Engineer: What is the target, and where does the binder sit?

Analyst: It is a DUF6438 domain-containing protein from Sphingomonadaceae, and the sequence may cover just one domain. The site spans several strands, with a mix of charged and aromatic side chains, and the loops beside them.

Engineer: We start with a 63-residue minibinder.

Target: MNIVMHALLIATAAAATPARPTPERIVYETGPCFGFCPAYRVTVSSTGQGVFEGGRFTAVKGRRAFRVTPAQFAAFRAALQPERPIGKRLLGGDAGCQSMATDQITVDVRWIGGAGRPSYLSAYFGCDMDRNAILFRRLRTAPQALPIAGFIGDPHRPK

Starting binder: SDFFDDLEDAPQAFFRRNGFTREEIAEIAGFSPEQAARFSDFLLAHEAYRRLRNELWYERELA

Predicted starting complex, target first:
């Protein structure tokens, strides 16, 4: 009567903790210029949350929360996507500007969360304006995808 | 909050309070001395403050 006992080691597989998804957020910031340039920051999330922070020459001063539809978020993201760098890109008075106008706006964009690595673009609109005209038009018009025109207001009609 | 909490001059006040020279502010903003000389103190401080905040954020996100 030969009983061969094979001790089978049952490896308990530790349940893999799912990756902690961070909602995709885009932070768009535009600063002052010489003139009537609305200065503000807008933060939008893929979850539909938006925050507008108004400063110089904006109709809404300070913080205003709002809702963003999935279509609005997608349109805003798509408008900025051609200019999203891998990592960090600084387009300013540093090396790379062959000509420069002063007193122009800067647009900063931060891409946070989601599946990709974070990205940061800082674009001074006075840098090589002819060469960068398409970049600057994309950055300037991208906020039109969001429901914030009323918060920004008309820069030529300050109240 | 890190964006114009109360006053439009908050960036100038920050750099003044912390003893930064105009040349140091220009370097933070990414402008040469010649480029920076043509900016108002107000605009130069805003450029530097935004870049400093956002670069520090970016470095922290990579850490």
């Amino acid at each position: 009567m030969n009983i061969v006992m094979h001790a089978l080691l049952i490896a308990t597989a530790a349940a893999a903790t799912p990756a902690r998804p961070t909602p995709e957020r885009i932070v768009y910031e535009t600063g002052p210029c010489f003139g009537f340039c609305p200065a503000y920051r807008v933060t939008v999330s893929s979850t539909g949350q938006g925050v507008f922070e108004g400063g110089r020459f904006t109709a809404v001063k300070g913080r205003r929360a709002f809702r963003v539809t999935p279509a609005q978020f997608a349109a805003f993201r798509a408008a900025l996507q051609p200019e999203r760098p891998i990592g960090k890109r600084l387009l300013g008075g540093d090396a790379g500007c062959q000509s420069m106008a002063t007193d122009q706006i800067t647009v900063d964009v931060r891409w946070i969360g989601g599946a990709g690595r974070p990205s940061y673009l800082s674009a001074y609109f006075g840098c090589d304006m002819d060469r960068n005209a398409i970049l600057f038009r994309r950055l300037r018009t991208a906020p039109q995808a969001l429901p914030i025109a009323g918060f920004i207001g008309d820069p030529h009609r300050p109240k | 909050s890190d964006f114009f909490d109360d006053l439009e001059d908050a960036p100038q006040a920050f750099f003044r309070r912390n003893g930064f020279t105009r040349e140091e502010i220009a370097e933070i903003a990414g402008f040469s001395p010649e480029q920076a000389a043509r900016f108002s103190d107000f605009l130069l401080a805003h450029e530097a403050y935004r870049r400093l905040r956002n670069e520090l954020w970016y470095e922290r996100e990579l850490a």

How is it arranged on the site?

Analyst: The binder's helix 5 runs from the target's P32 loop past T106 and D108 to K88 and Y120. Helix 1 lies near target R41, while helix 4 and its flanking loops meet target M100 and Y124. All structures and binding outcomes here are computational predictions, and none has been measured.

Engineer: What happens with E8Q, G30Q, F39K and N54A in the binder?

Analyst: The variant scores far below the starting design and has no reliable pose. Loop residue E8 has no lasting contact to lose, but G30 makes backbone hydrogen bonds with target G93 and D94, F39 rests against target M100, T102 and Y124, and N54 hydrogen-bonds to target D108. The blame cannot be divided among them.

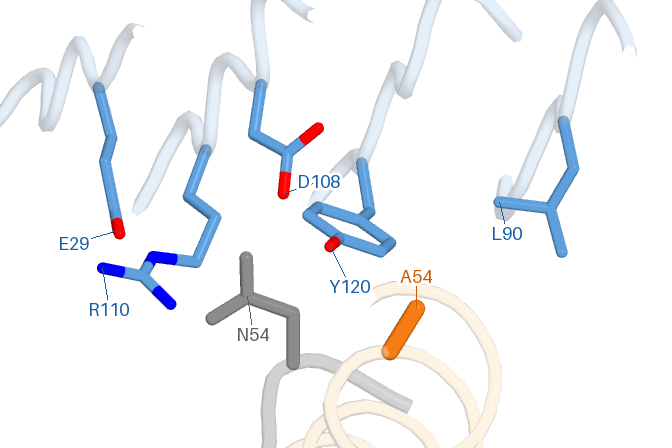
Binder N54A near target D108, R110 and Y120, with the old side chain gray, the new one orange and target residues blue, as in all close-ups. Here and below, any dashes link polar atoms that lie close in one sampled model; a bond that most other predictions lack is treated as absent in the text.

Engineer: And F31M alone?

Analyst: The calculation strongly disfavors it, with no dependable placement. In the starting design, this loop phenylalanine lies against target G93, M100 and Y124. Methionine is also hydrophobic, so the spot probably needs the ring's flat, rigid shape.

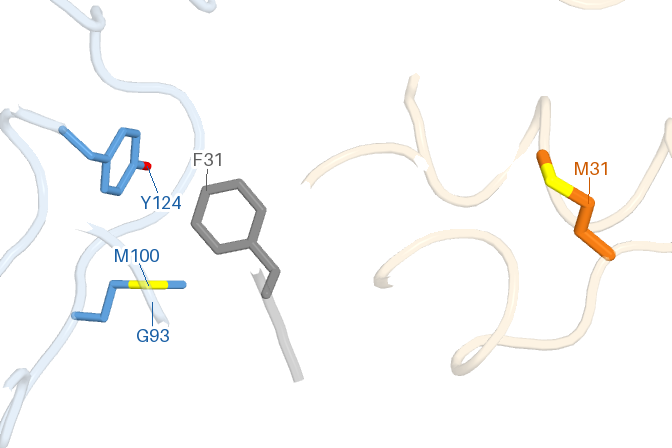
Binder F31M, laid onto the earlier pose, with target G93, M100 and Y124.

Engineer: How about D2G, F3R, R38F and E55N?

Analyst: That scores below the starting design. In helix 1, G2 loses the salt bridge to target R41, and R3 only grazes target E53, where phenylalanine also covered E29, Y40 and R41. N55 gives up the salt bridge to target K88. F38 adds contact with target M100, but the losses seem to outweigh it.

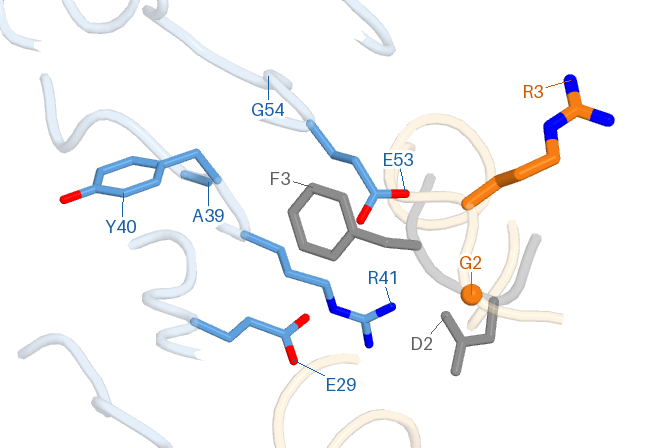
Binder F3R and D2G near target E29, Y40, R41 and E53.

Engineer: What do F31V and R50L do?

Analyst: They are heavily disfavored, and the binder cannot be placed with confidence. Valine removes the ring at 31. In helix 5, leucine cannot reproduce R50's hydrogen bond to target T106 or its salt bridge to D108. Either change could be responsible.

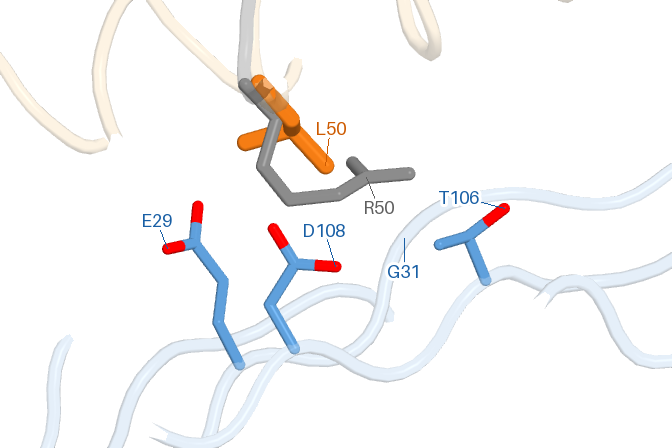
Binder R50L with target E29, G31, T106 and D108.

Engineer: What about E47K, also in helix 5?

Analyst: It scores above the starting design and becomes the running best. Lysine keeps the hydrogen bond to target T106, adds one to the Q104 backbone and lies against Y124. Nearby, binder R50 trades its earlier T106 hydrogen bond for bonds to the backbone of target G31 and T106, and gains a salt bridge to E29. Lysine can donate to backbone carbonyls, and removing glutamate may also free R50 to engage the target.

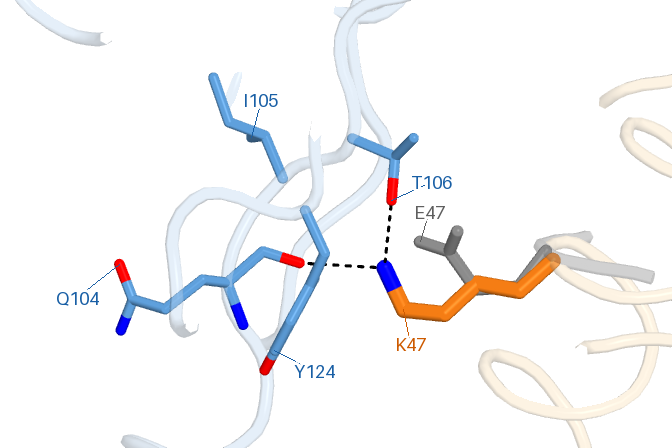
Binder E47K with target Q104, T106 and Y124.

Engineer: With K47 carried forward, how do G30Y and R50T fare?

Analyst: Far below the running best, without a trustworthy pose. Tyrosine adds bulk where binder G30 bonds backbone to backbone with target D94. Threonine is short and neutral, so it cannot bridge target E29 and D108 as R50 does. Their effects are not separated here.

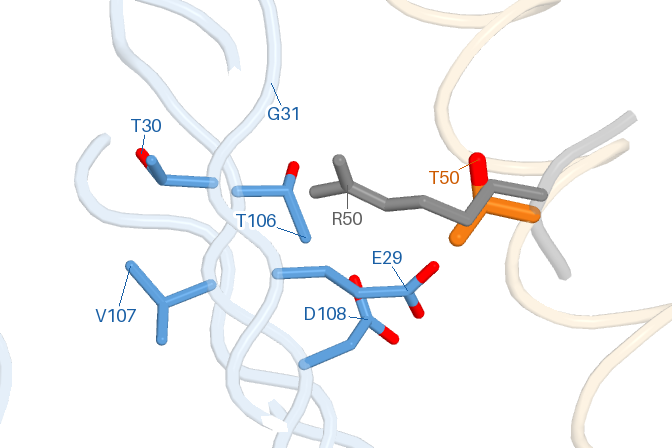
Binder R50T with target E29, G31, T106 and D108.

Engineer: What comes of F4A, D6S, L43M and L62A?

Analyst: The calculation favors this variant, so it is the new running best. In helix 1, A4 gives up contact with target G55 and K61, and S6 just brushes E29. In helix 5, M43 keeps target P32, C33 and D103 but loses F34, while position 62 still only skims P118. These contacts do not explain the gain, and no single mutation can be credited.

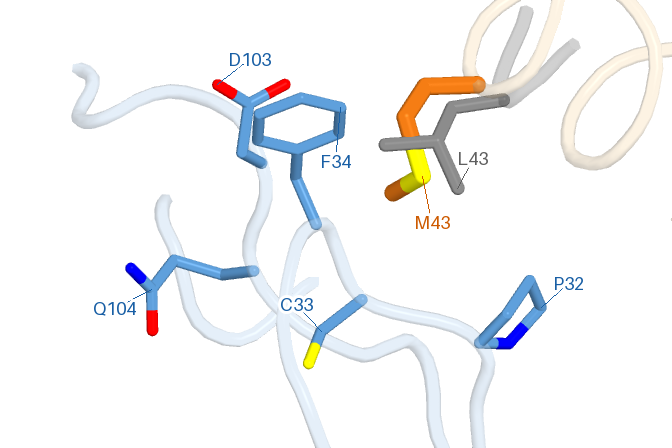
Binder L43M with target P32, C33, F34 and D103.

Engineer: Keeping those, what about H46F and R50E?

Analyst: The pair is strongly disfavored and yields no credible pose. Binder H46 sits against target P32, which phenylalanine might also manage. Glutamate at 50, however, would put a negative charge beside target E29 and D108. Repulsion is a likely cause, though H46F may contribute.

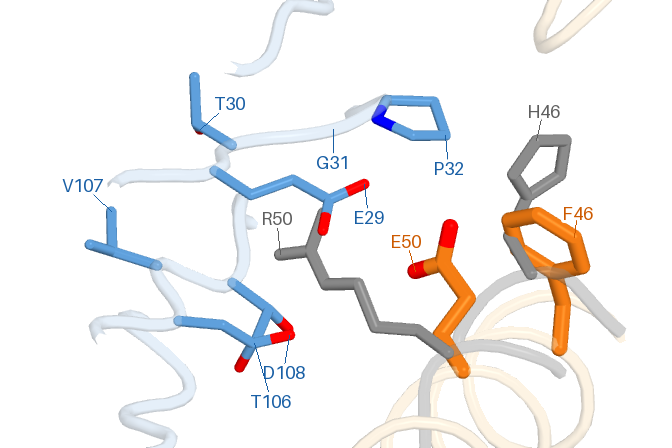
Binder R50E and H46F with target E29, P32, T106 and D108.

Engineer: And R50Q by itself?

Analyst: It falls far below the running best, again with an uncertain pose. Glutamine can donate hydrogen bonds, but it is shorter than arginine and uncharged. Polarity alone seems insufficient for a position that engages both the target's acids and its backbone.

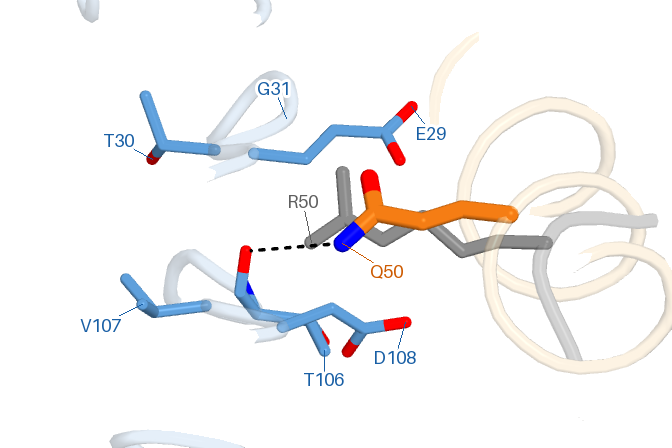
Binder R50Q with target E29, G31, T106 and D108.

Engineer: What does G30A do in the loop?

Analyst: The calculation disfavors it by a wide margin, and no firm pose emerges. In the running best, G30 only lightly touches target G93 and D94, so lost contacts explain little. The loop may need a backbone shape that suits glycine, or lack room for even a methyl group. Either would fit the glutamine and tyrosine variants too.

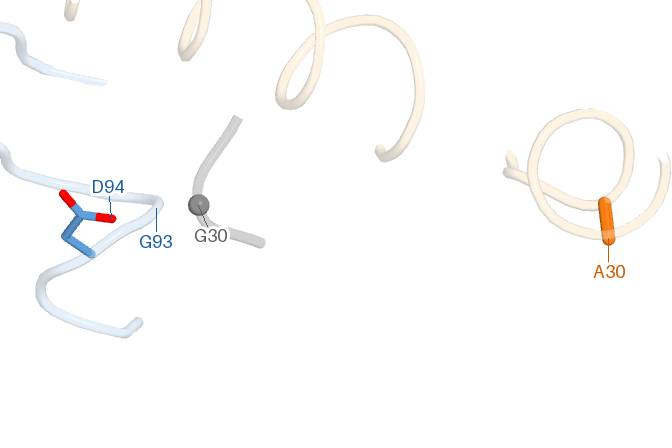
Binder G30A, laid onto the earlier pose, with target G93 and D94.

Engineer: How do H46Y and Y58F turn out?

Analyst: They score far below the running best, and the placement is unreliable. Tyrosine enlarges the ring next to target P32. Phenylalanine removes the hydroxyl from binder Y58, which lies against target G87, K88 and Y120. Both changes look mild, and the old contacts do not reveal which matters.

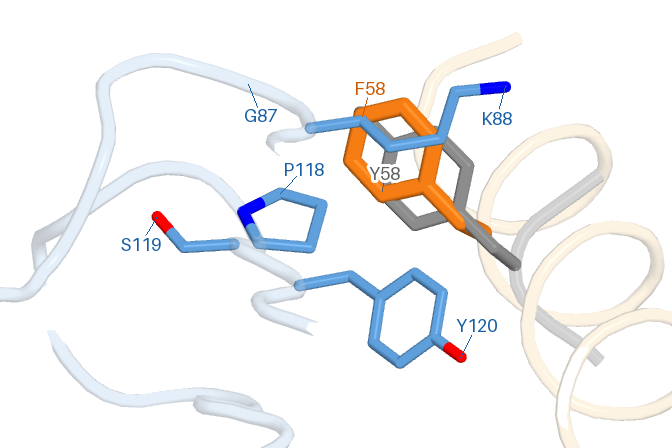
Binder Y58F with target G87, K88, P118 and Y120.

Engineer: What about L7M in helix 1?

Analyst: It is strongly disfavored. Leucine only grazes target G55, and methionine makes no lasting contact. Farther off, binder R50 loses its packing against target D108, and N54 its hydrogen bond to target R110. Leucine may help position the binder, but the local contacts do not account for so large a drop.

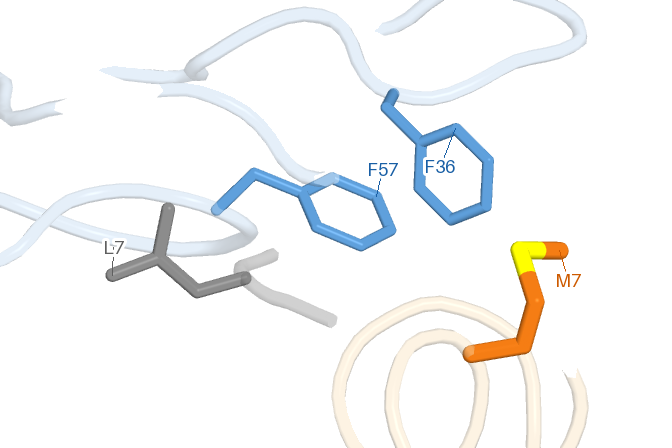
Binder L7M, with the old binder laid onto the new pose, and target F36 and F57.

Engineer: And R38Y with W57E?

Analyst: This variant scores above the running best and replaces it. In helix 4, Y38 keeps contact with target M100 and T102, though arginine's hydrogen bond to the M100 backbone goes. In helix 5, E57 stays against target R110 but leaves I112 and Y120. Binder F3 and L7 gain target A39 and P32, respectively, while a few other contacts lapse. A ring may suit the methionine, and an acid the arginine, but neither mutation is isolated.

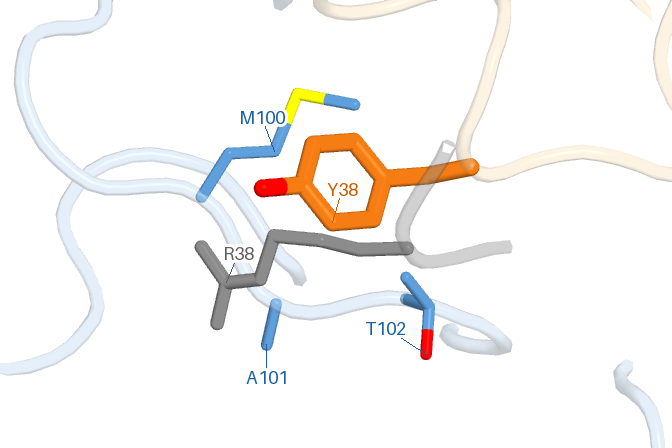
Binder R38Y with target M100, A101 and T102.

Engineer: From that design, what follows F20M, Q35L, Y38Q and R51G?

Analyst: The result is far below the running best, and the pose shifts. L35 meets target F36, whereas glutamine hydrogen-bonded to the C97 backbone and touched M100. Q38 leaves target M100 and T102, and G51 loses L90. Loop position 20 has no lasting contact either way. Giving up several neighboring holds may let the binder slide.

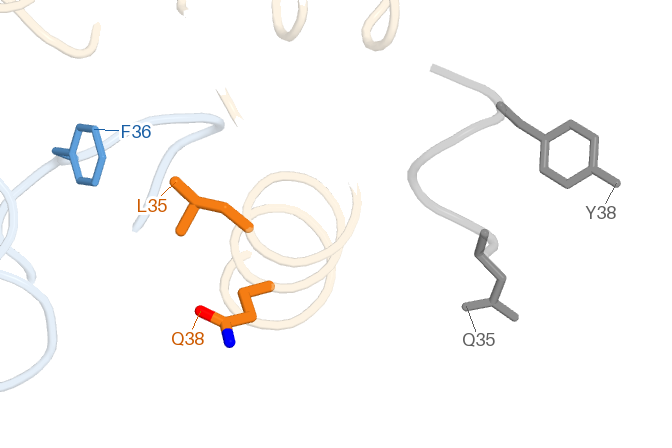
Binder Q35L and Y38Q, with the old binder laid onto the new pose, and target F36.

Engineer: What about F14L and R50K?

Analyst: The calculation strongly disfavors them. K50 keeps the salt bridge to target D108 and the bond to the T106 backbone, but loses the E29 salt bridge and the bonds to the E29 and G31 backbone. Binder D2 also parts from target R41. Arginine's broad guanidinium group probably serves more partners than lysine's amine can. Still, F14L in helix 2, away from the interface, could affect the fold.

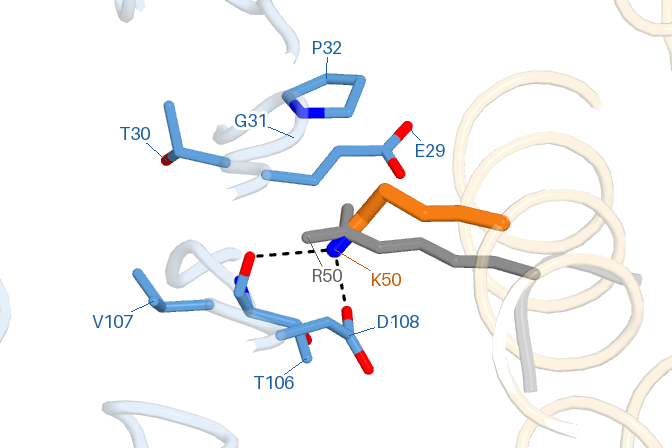
Binder R50K with target E29, G31, T106 and D108.

Engineer: How do F14Y and F20W compare?

Analyst: They score far below the running best. Neither position holds the target before or after, although binder Q35 loses its bond to the target's C97 backbone. Larger rings might disturb the binder's own packing, but the contacts leave the size of the drop unexplained.

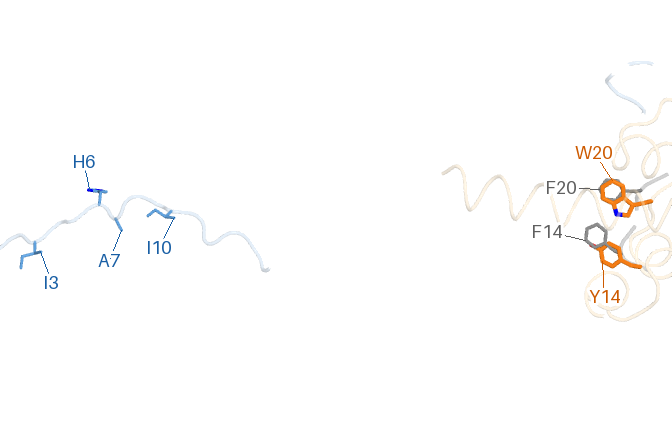
Binder F20W and F14Y with target I3, H6, A7 and I10.

Engineer: What happens with Y38L, F42Y, H46Y and Y58W?

Analyst: That combination is heavily disfavored. L38 loses target M100 and T102. In helix 5, Y42 adds a hydrogen bond to target R56, while Y46 and W58 keep their partners. Binder D2 loses target R41, and L7 loses P32 and R56. The new hydrogen bond apparently cannot offset the losses at 38 and in helix 1.

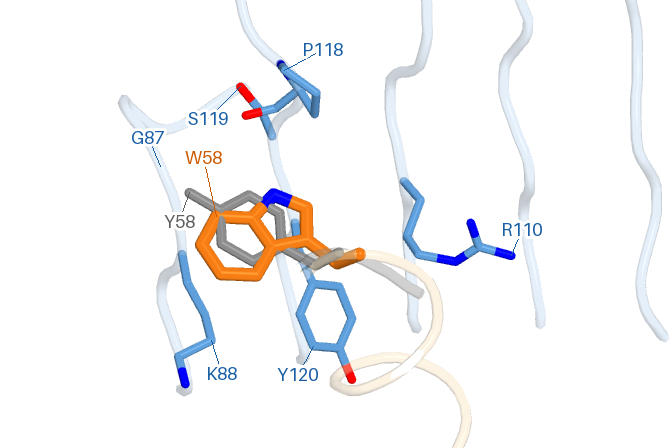
Binder Y58W with target G87, K88, P118 and Y120.

Engineer: And Y58L alone?

Analyst: It lands far below the running best. Leucine keeps target K88, P118 and Y120 and picks up R110, but loses G87 and S119. At the other end of the binder, D2 loses its salt bridge to target R41. Tyrosine's particular shape may seat the whole binder; variants containing phenylalanine or tryptophan here are also disfavored, though they carry other mutations.

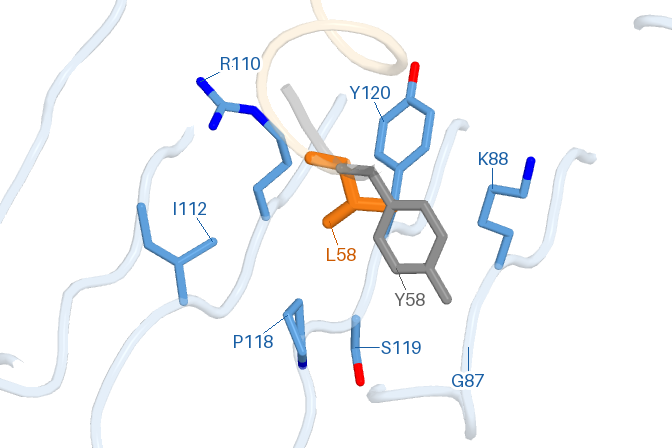
Binder Y58L with target G87, K88, R110, S119 and Y120.

Engineer: What about F14H, E24Q, Y38F and F42W?

Analyst: The calculation disfavors this variant by a large margin. H14 and Q24, in helices 2 and 3, stay off the target. F38 keeps target T102 but loses M100, while W42 adds P32 to its R56 contact. Binder L7 loses target P32 and R56, and Q35 its bond to C97. Tryptophan may displace L7, but that is not tested separately.

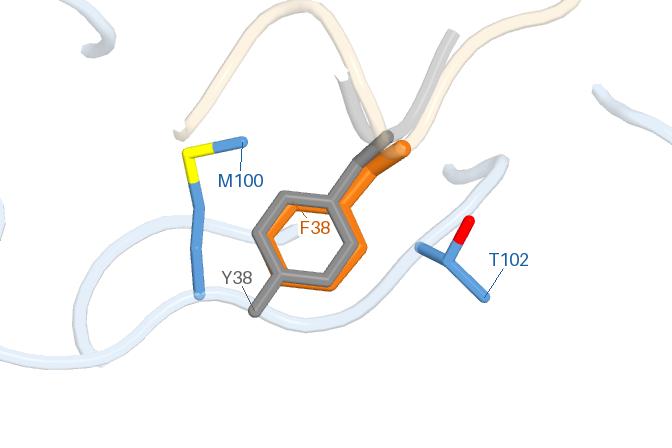
Binder Y38F with target M100 and T102.

Engineer: Which design is best overall?

Analyst: The one carrying F4A, D6S, R38Y, L43M, E47K, W57E and L62A. It scores far above the starting design, with a confidently predicted interface.

Final binder: SDFADSLEDAPQAFFRRNGFTREEIAEIAGFSPEQAAYFSDFMLAHKAYRRLRNELEYEREAA

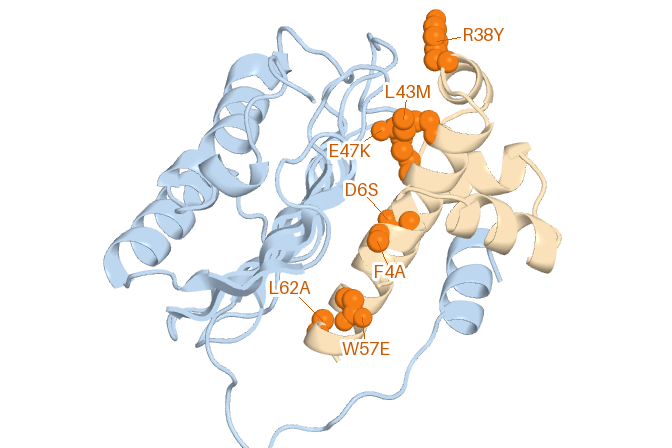
The whole final complex, with the target pale blue, the binder pale orange and the side chains that differ from the start as orange spheres.

Engineer: So what does this target want from a binder?

Analyst: The predictions favor arginine at binder position 50, bridging target E29 and D108 and bonding to the nearby backbone, with lysine at 47 against target T106 and Y124. They favor glycine at 30 beside target D94, phenylalanine at 31 against target M100 and Y124, tyrosine at 58 against target K88 and Y120, and leucine at 7 near target P32.

Support is less direct for the binder's F39 and Y38 over target M100, Q35 at the C97 backbone, F3 and D2 near R41, M43 and H46 against P32, and the acids E55 and E57 beside K88 and R110, since these change only in combination.

The predictions argue against replacing R50, adding a side chain at 30, or exchanging F31, Y58 or L7 for another hydrophobic residue. They also suggest caution with F14 and F20, since every variant that alters them is disfavored even though they make no lasting contact with the target.